The target is a bacterial DUF1508 domain-containing protein, or possibly one domain of it: MSAKYEIFRSGHNSQYYFRLKAGNGEIILQSEGYQSKAGAQNGVGSVRQNSPYDHLYDRKTSSNGTPYFVLNATNGQIIGASQMYSSTSARDTGISSVKANGPTAPTVDLT

The starting binder is a nanobody, numbered sequentially along its chain: EVQLVESGGGLVQAGGSLRLSCVASGIIVWFNDIAWYRQPPGNERDWVATITYREIFYADSVKGRFTVSRDNAKNTLYLQMNSLEPEDTATYYCWDEIFEIWGQGTLVTVSS

The two are predicted to dock like this:
């Protein structure tokens, strides 16, 4: 498997989403819902532009102590979030994966 | 592992209230788009509500009666159901839009 963005549509609320999958199929970054496919495509573009830069990752911990991260654009908007990880080491590996794959992974349109 | 677990279902009289819980693992409840669906006996699964990072959407049939909320500290989503009617009888499920997974469901029975 190779890394990819997937753009897909919810059947009930008509919103569009993207997710970035690593080569092992793991979802390493997820989007919020967009009202249009073009919006989701722009979101993917924003991840490509912003994913190389470590200062745009906000390393977070849930109140139960579970690590995760969000990726921000330079304007401060959250453009994607991770899953929750079992350890900070796993979270940091996830960040490295987004940095490696985010700029260049191809987009698959599942809509 | 990513998982959704529903609870809080039971038998309630028409006009009554019930609160369902959906506990998430691996899913960030304050960010992910998570939906409630219901499946009445012998029928297809119907959309009920979706909570997103920004706002909450409701099906017309439940507006004003059902309220979705979340507790980020417990990574839990709630469905508060008021003014229940026999037609609200169904198994209620959580669904995550990104991971495309269902919970196991919790049965709500509304008696007249």
């Amino acid at each position: 498997m190779s890394a990819k963005y997937e753009i897909f549509r919810s059947g009930h609320n008509s919103q569009y989403y993207f997710r970035l999958k690593a080569g092992n199929g793991e979802i390493i970054l997820q989007s919020e819902g967009y009202q249009s496919k073009a919006g989701a495509q722009n979101g993917v573009g924003s991840v490509r532009q912003n994913s190389p830069y470590d200062h745009l990752y906000d390393r977070k911990t849930s109140s139960n102590g579970t690590p995760y991260f969000v990726l921000n654009a330079t304007n401060g908007q959250i453009i994607g979030a991770s899953q929750m990880y079992s350890s900070t080491s796993a979270r940091d590996t996830g960040i490295s994966s987004v940095k490696a794959n985010g700029p260049t992974a191809p987009t698959v349109d599942l809509t | 592992e990513v998982q959704l677990v529903e609870s809080g279902g039971g038998l309630v009289q028409a006009g009554g209230s019930l609160r369902l819980s959906c506990v998430a693992s691996g899913i960030i409840v304050w960010f992910n788009d998570i939906a409630w669906y219901r499946q009445p006996p012998g029928n297809e699964r119907d959309w009920v509500a979706t909570i997103t990072y920004r706002e909450i959407f409701y099906a017309d049939s439940v507006k004003g009666r059902f309220t979705v909320s979340r507790d980020n500290a417990k990574n839990t989503l709630y469905l508060q159901m008021n003014s229940l009617e026999p037609e609200d009888t169904a198994t209620y499920y959580c669904w995550d839009e990104i991971f495309e997974i269902w919970g196991q469901g919790t049965l709500v029975t509304v008696s007249s």

All structures and binding outcomes here are computed, not measured.

What does F99→L do in the binder's CDR3? The predicted effect is neutral. Leucine rests against target I27 as phenylalanine did, so that contact apparently needs no aromatic ring. The starting design remains the current lead.

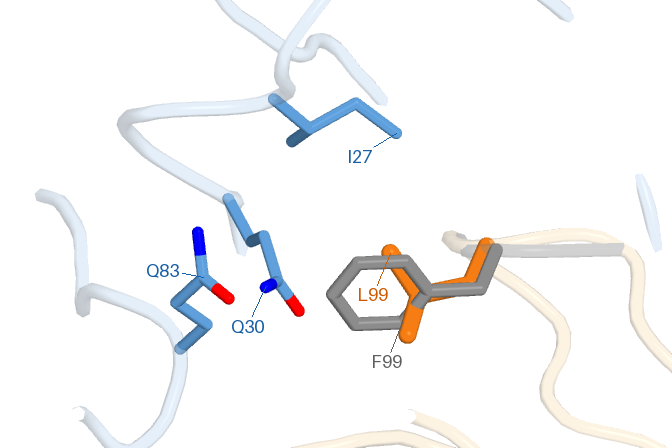
F99→L near target I27, Q30 and Q83, with the old side chain gray, the new one orange and target residues blue. The close-ups each come from a single predicted structure, whose polar contacts are dashed; only those that persist from model to model count as bonds in the text.

How does R54→N fare in CDR2? It makes a far poorer predicted binder. Arginine forms a salt bridge with target E32, whereas the asparagine variant cannot be placed reliably on the target. A short, neutral side chain is probably a weak substitute beside this acidic residue.

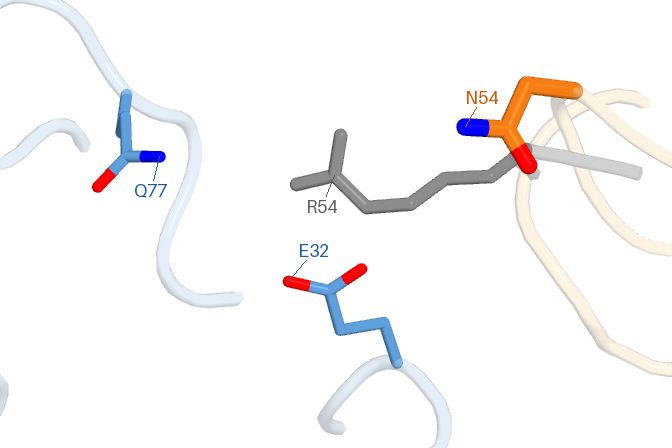
R54→N with target E32 and Q77.

What follows from I28→H in CDR1? The predicted effect is negative. Isoleucine touches target Y68, Q83 and M84. Histidine trades the Q83 contact for a hydrogen bond to the backbone of target S82, while binder W30 loses its hydrogen bond to Y68. The bulkier ring may disturb its neighbor.

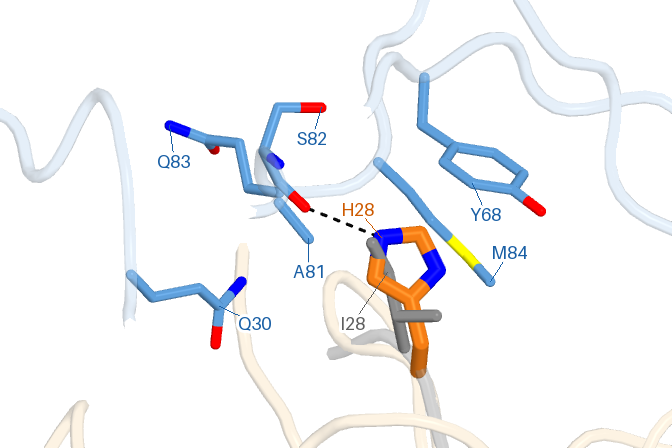
I28→H with target Y68, S82, Q83 and M84.

What happens with F99→W? This is a better predicted binder, and it becomes the current lead. Tryptophan keeps the contact with target I27 and also reaches Q83. Its broader ring plausibly covers surface that phenylalanine and leucine leave open.

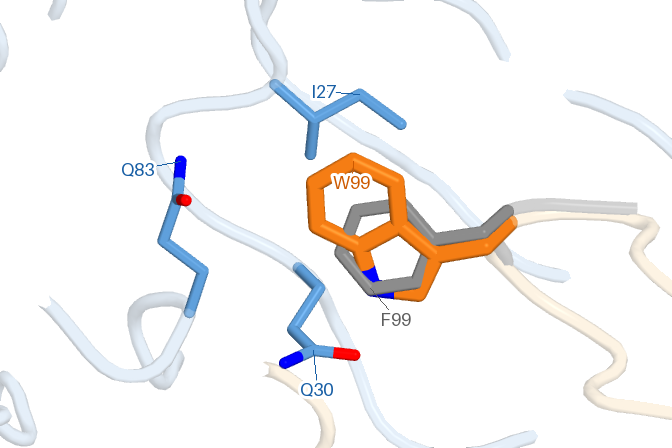
F99→W with target I27, Q30 and Q83.

How does CDR1 respond to N32→H? The predicted effect is strongly negative. Histidine preserves asparagine's hydrogen bond to target Q30 and presses against that residue too. However, binder W47 and T50 lose hydrogen bonds to target H12, and binder E100 loses its salt bridge to target R19. Fitting the ring may shift the wider interface.

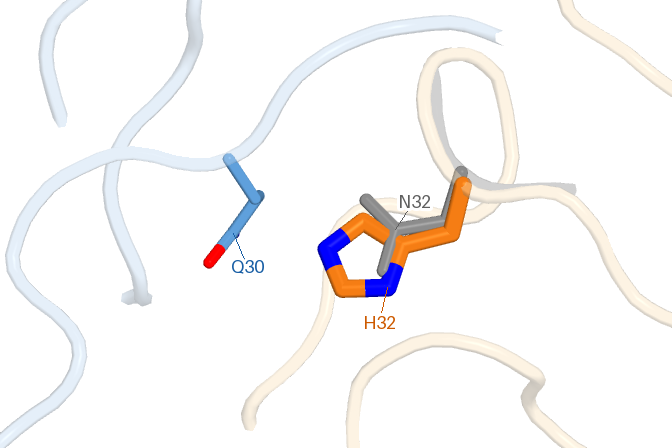
N32→H with target Q30.

What about F31→S, next door in CDR1? The result is a much poorer predicted binder. Phenylalanine lies across target Q30, S31, E32, I78 and A81; with serine, no dependable binding arrangement emerges. A small polar group presumably cannot replace the ring's broad nonpolar surface.

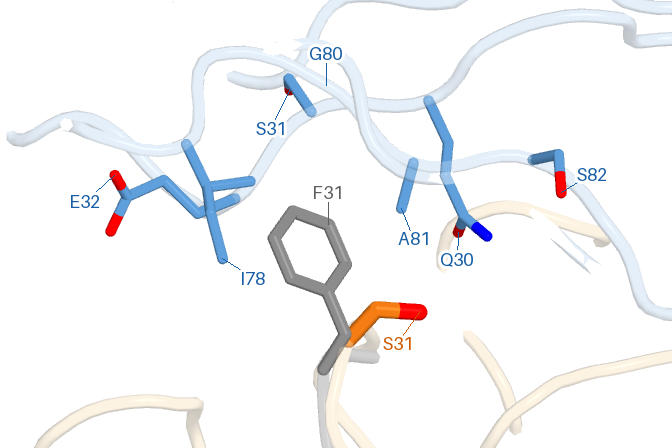
F31→S, laid onto the earlier design's pose, with target Q30, S31, E32, I78 and A81.

Where does I28→Y leave the design? It is a far poorer predicted binder. Tyrosine retains the contacts with target Y68 and M84 and adds hydrogen bonds to the backbone of target S82 and Q83. Yet binder W30 again loses its hydrogen bond to Y68, as it does with histidine. An aromatic ring here seems to cost more than its new contacts repay.

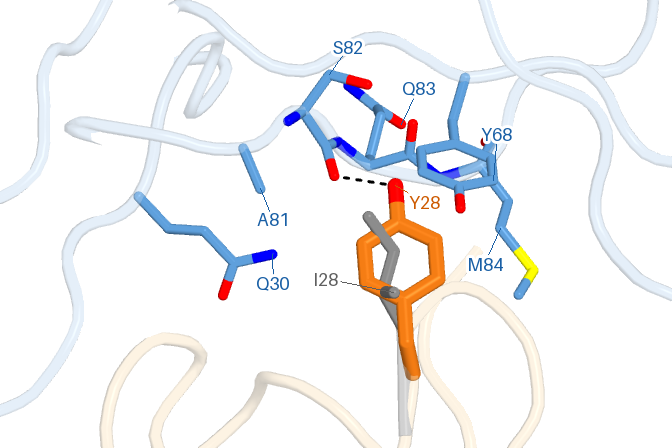
I28→Y with target Y68, S82, Q83 and M84.

What comes of R54→Q? The predicted effect is negative, though milder than with asparagine earlier. Glutamine reaches target E32, but a neutral hydrogen bond replaces the salt bridge, and binder W47 and T50 lose their hydrogen bonds to target H12. Length may recover part of what arginine offers, with charge still missing.

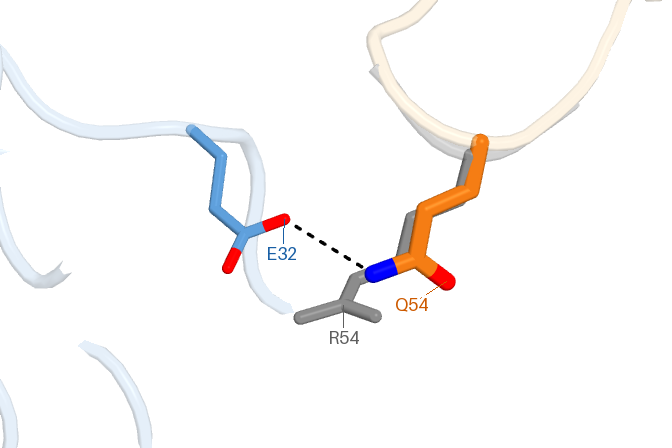
R54→Q with target E32.

How does I98→L play out in CDR3? It gives a much poorer predicted binder. Isoleucine sits against target Y17 and Q30. Leucine keeps Q30 and the backbone hydrogen bond to target R19, but leaves Y17 for target F8, R19 and I27. The salt bridge from binder E100 to R19 also disappears. The two side chains are the same size, so the position of the branch probably matters.

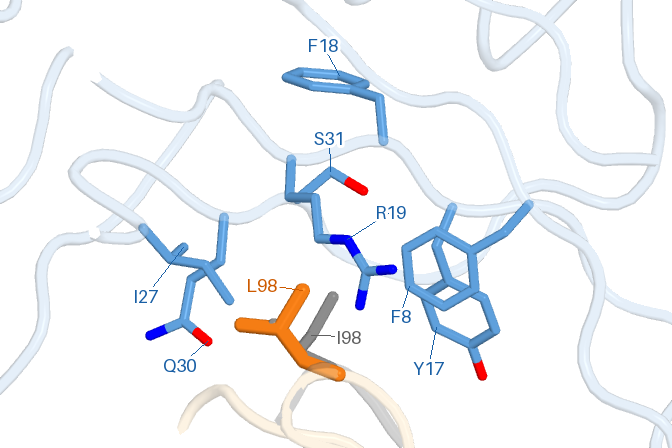
I98→L with target F8, Y17, R19, I27 and Q30.

What is the effect of I28→P? The predicted effect is positive, and this variant takes over as the current lead. Proline keeps the contact with target Y68 and gives up M84. Binder F31 gains contact with target G80, and binder W99 a hydrogen bond to target Q30, although framework hydrogen bonds to target H12 are lost. Compact, rigid proline may steady CDR1 without the crowding suspected for histidine and tyrosine.

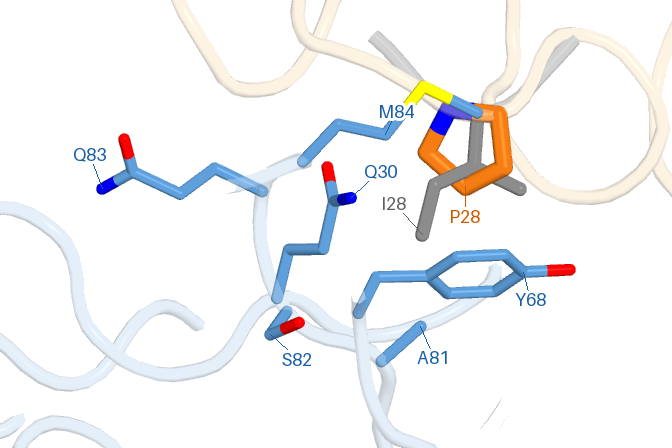
I28→P with target Y68, Q83 and M84.

What does Y53→R bring to CDR2? It yields a better predicted binder and is carried forward as the current lead. Tyrosine only grazes target E32 and I78, whereas arginine joins binder R54 in forming a salt bridge to E32. Binder E97 also engages target S10 more closely. Extra positive charge beside the glutamate is the likely benefit.

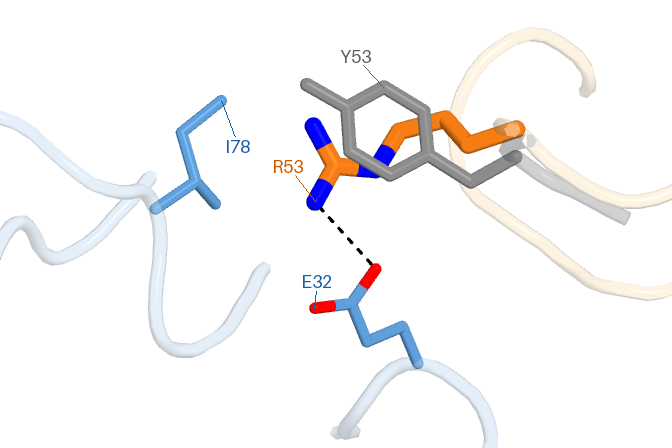
Y53→R with target E32 and I78.

How does D33→F turn out in CDR1? Its predicted effect is strongly negative. Aspartate both touches target Y17 and hydrogen bonds to it; phenylalanine can only touch it. Binder W30 also loses contact with target K60, and new contacts with target N13 and Q15 do not compensate. This site appears to prefer a small hydrogen-bond acceptor.

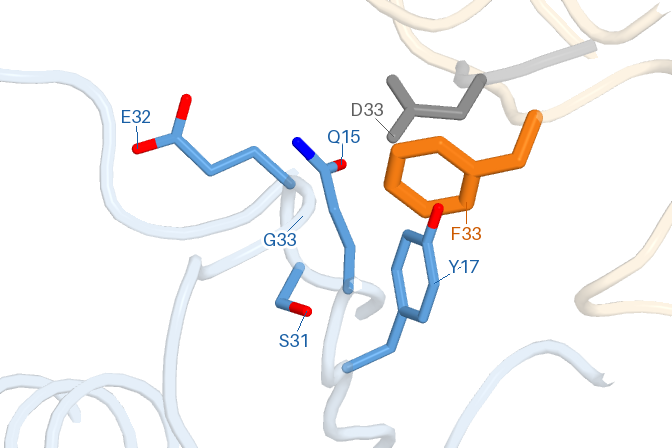
D33→F with target Q15, Y17 and E32.

And G26→N, at the start of CDR1? Predicted binding is essentially unchanged, so the current lead stays. Both residues hydrogen bond to target M84, backbone to backbone, which may explain why adding this side chain matters little.

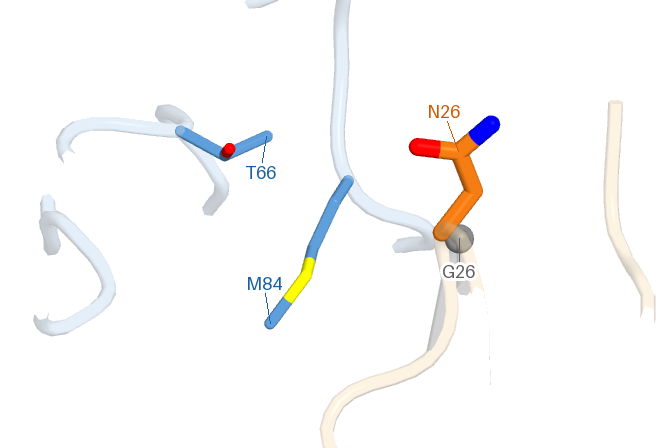
G26→N with target T66 and M84.

What happens to the design with W30→Y in CDR1? It becomes a far poorer predicted binder. Tryptophan covers target K60, Y68, V70 and I78 and donates a hydrogen bond to Y68. Tyrosine merely brushes I78, while binder P28 loses Y68 and binder F31 loses I78. A single ring seems unable to span this largely hydrophobic patch.

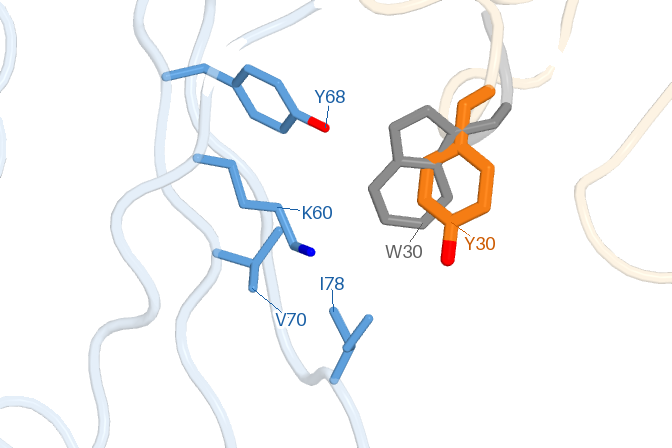
W30→Y with target K60, Y68, V70 and I78.

What does I98→E do? The predicted effect is negative. Glutamate keeps the contact with target Y17 and the backbone hydrogen bond to target R19, but loses Q30 and forms no salt bridge with R19. Neighboring binder E97 also rearranges its hydrogen bonds. Together with leucine, this suggests a site suited to isoleucine's shape, touching both Y17 and Q30.

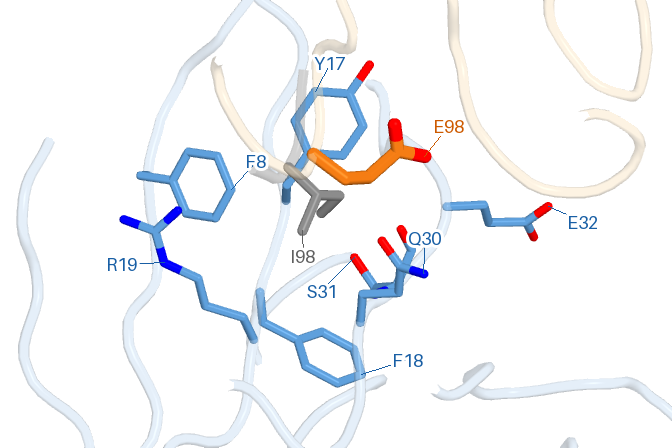
I98→E with target Y17, R19 and Q30.

How does R54→K compare? The predicted effect is negligible, and the current lead keeps arginine. Lysine makes only slight contact with target E32, so the salt bridge at this position is dispensable here. Retained positive charge may be enough, or binder R53 may cover the loss; the asparagine and glutamine steps were made without R53.

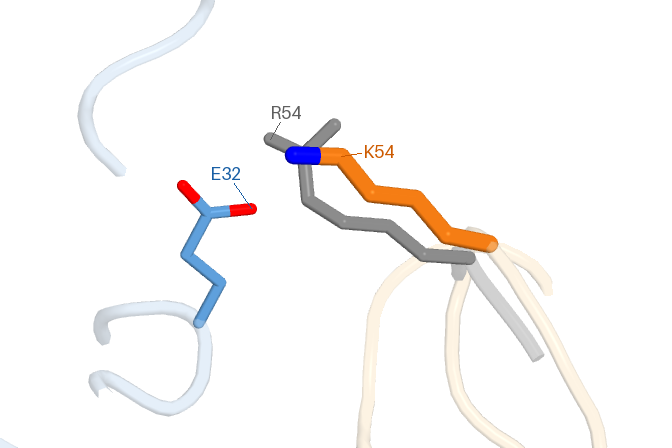
R54→K with target E32.

What results from W30→I? This variant is a much poorer predicted binder. Isoleucine makes no lasting contact with the target. Binder F31 shifts to target Y68 and V70, which tryptophan had covered, and abandons target Q30, S31 and E32. As with tyrosine, a smaller side chain appears to unsettle the surrounding loop.

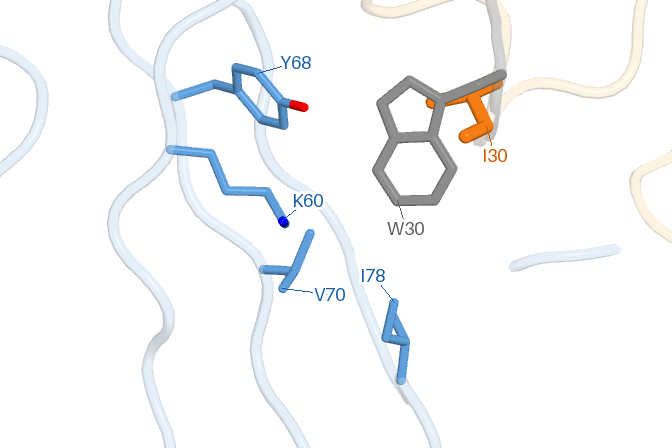
W30→I with target K60, Y68, V70 and I78.

How does F31→R fare? The predicted effect is strongly negative. Phenylalanine's contacts, including those with target E32, I78, G80 and A81, give way to an uncertain placement of the binder. Although E32 is nearby, positive charge does not help here. Both arginine and serine point to a need for a flat, nonpolar side chain.

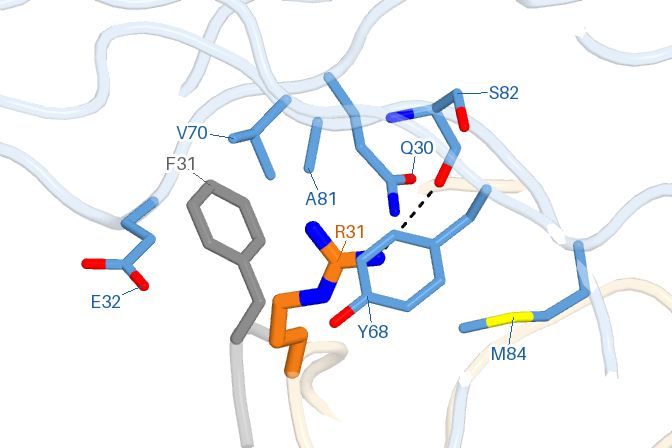
F31→R with target Q30, E32, Y68, V70 and A81.

The best design overall carries I28→P + Y53→R + F99→W. It is a far better predicted binder than the start, and its interface is modelled with confidence: EVQLVESGGGLVQAGGSLRLSCVASGIPVWFNDIAWYRQPPGNERDWVATITRREIFYADSVKGRFTVSRDNAKNTLYLQMNSLEPEDTATYYCWDEIWEIWGQGTLVTVSS

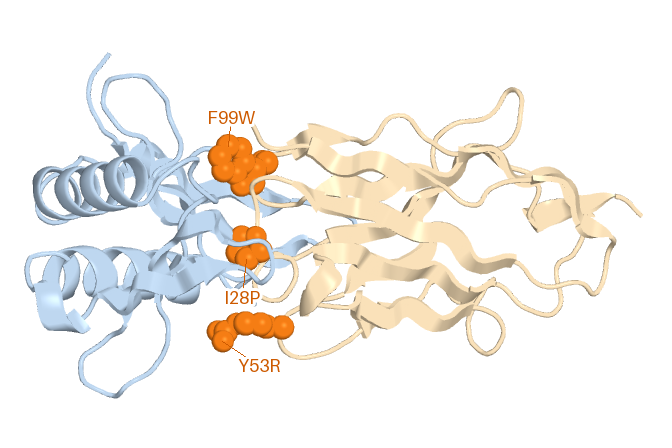
The final complex, with the target pale blue, the binder pale orange and the side chains that differ from the start as orange spheres.

For this target, the predictions favor an aromatic core in CDR1: binder W30 over target K60, Y68, V70 and I78, and binder F31 across target Q30 to E32, I78, G80 and A81. Around that core they favor compact proline at binder position 28, and small polar binder N32 and D33 hydrogen bonding to target Q30 and Y17 respectively. In CDR2, they favor positive charge at 53 and 54, facing target E32. In CDR3, they favor isoleucine at 98 against target Y17 and Q30, and a broad tryptophan at 99 reaching target I27 and Q83. Binder E97 and E100 contact target S10 and R19 respectively, but no step changes them.

The predictions argue against smaller side chains at binder position 30, polar ones at 31, aromatic rings at 28, 32 or 33, neutral amides at 54, and leucine or glutamate at 98. They also warn against counting on new contacts when these displace the ones that neighboring residues already make.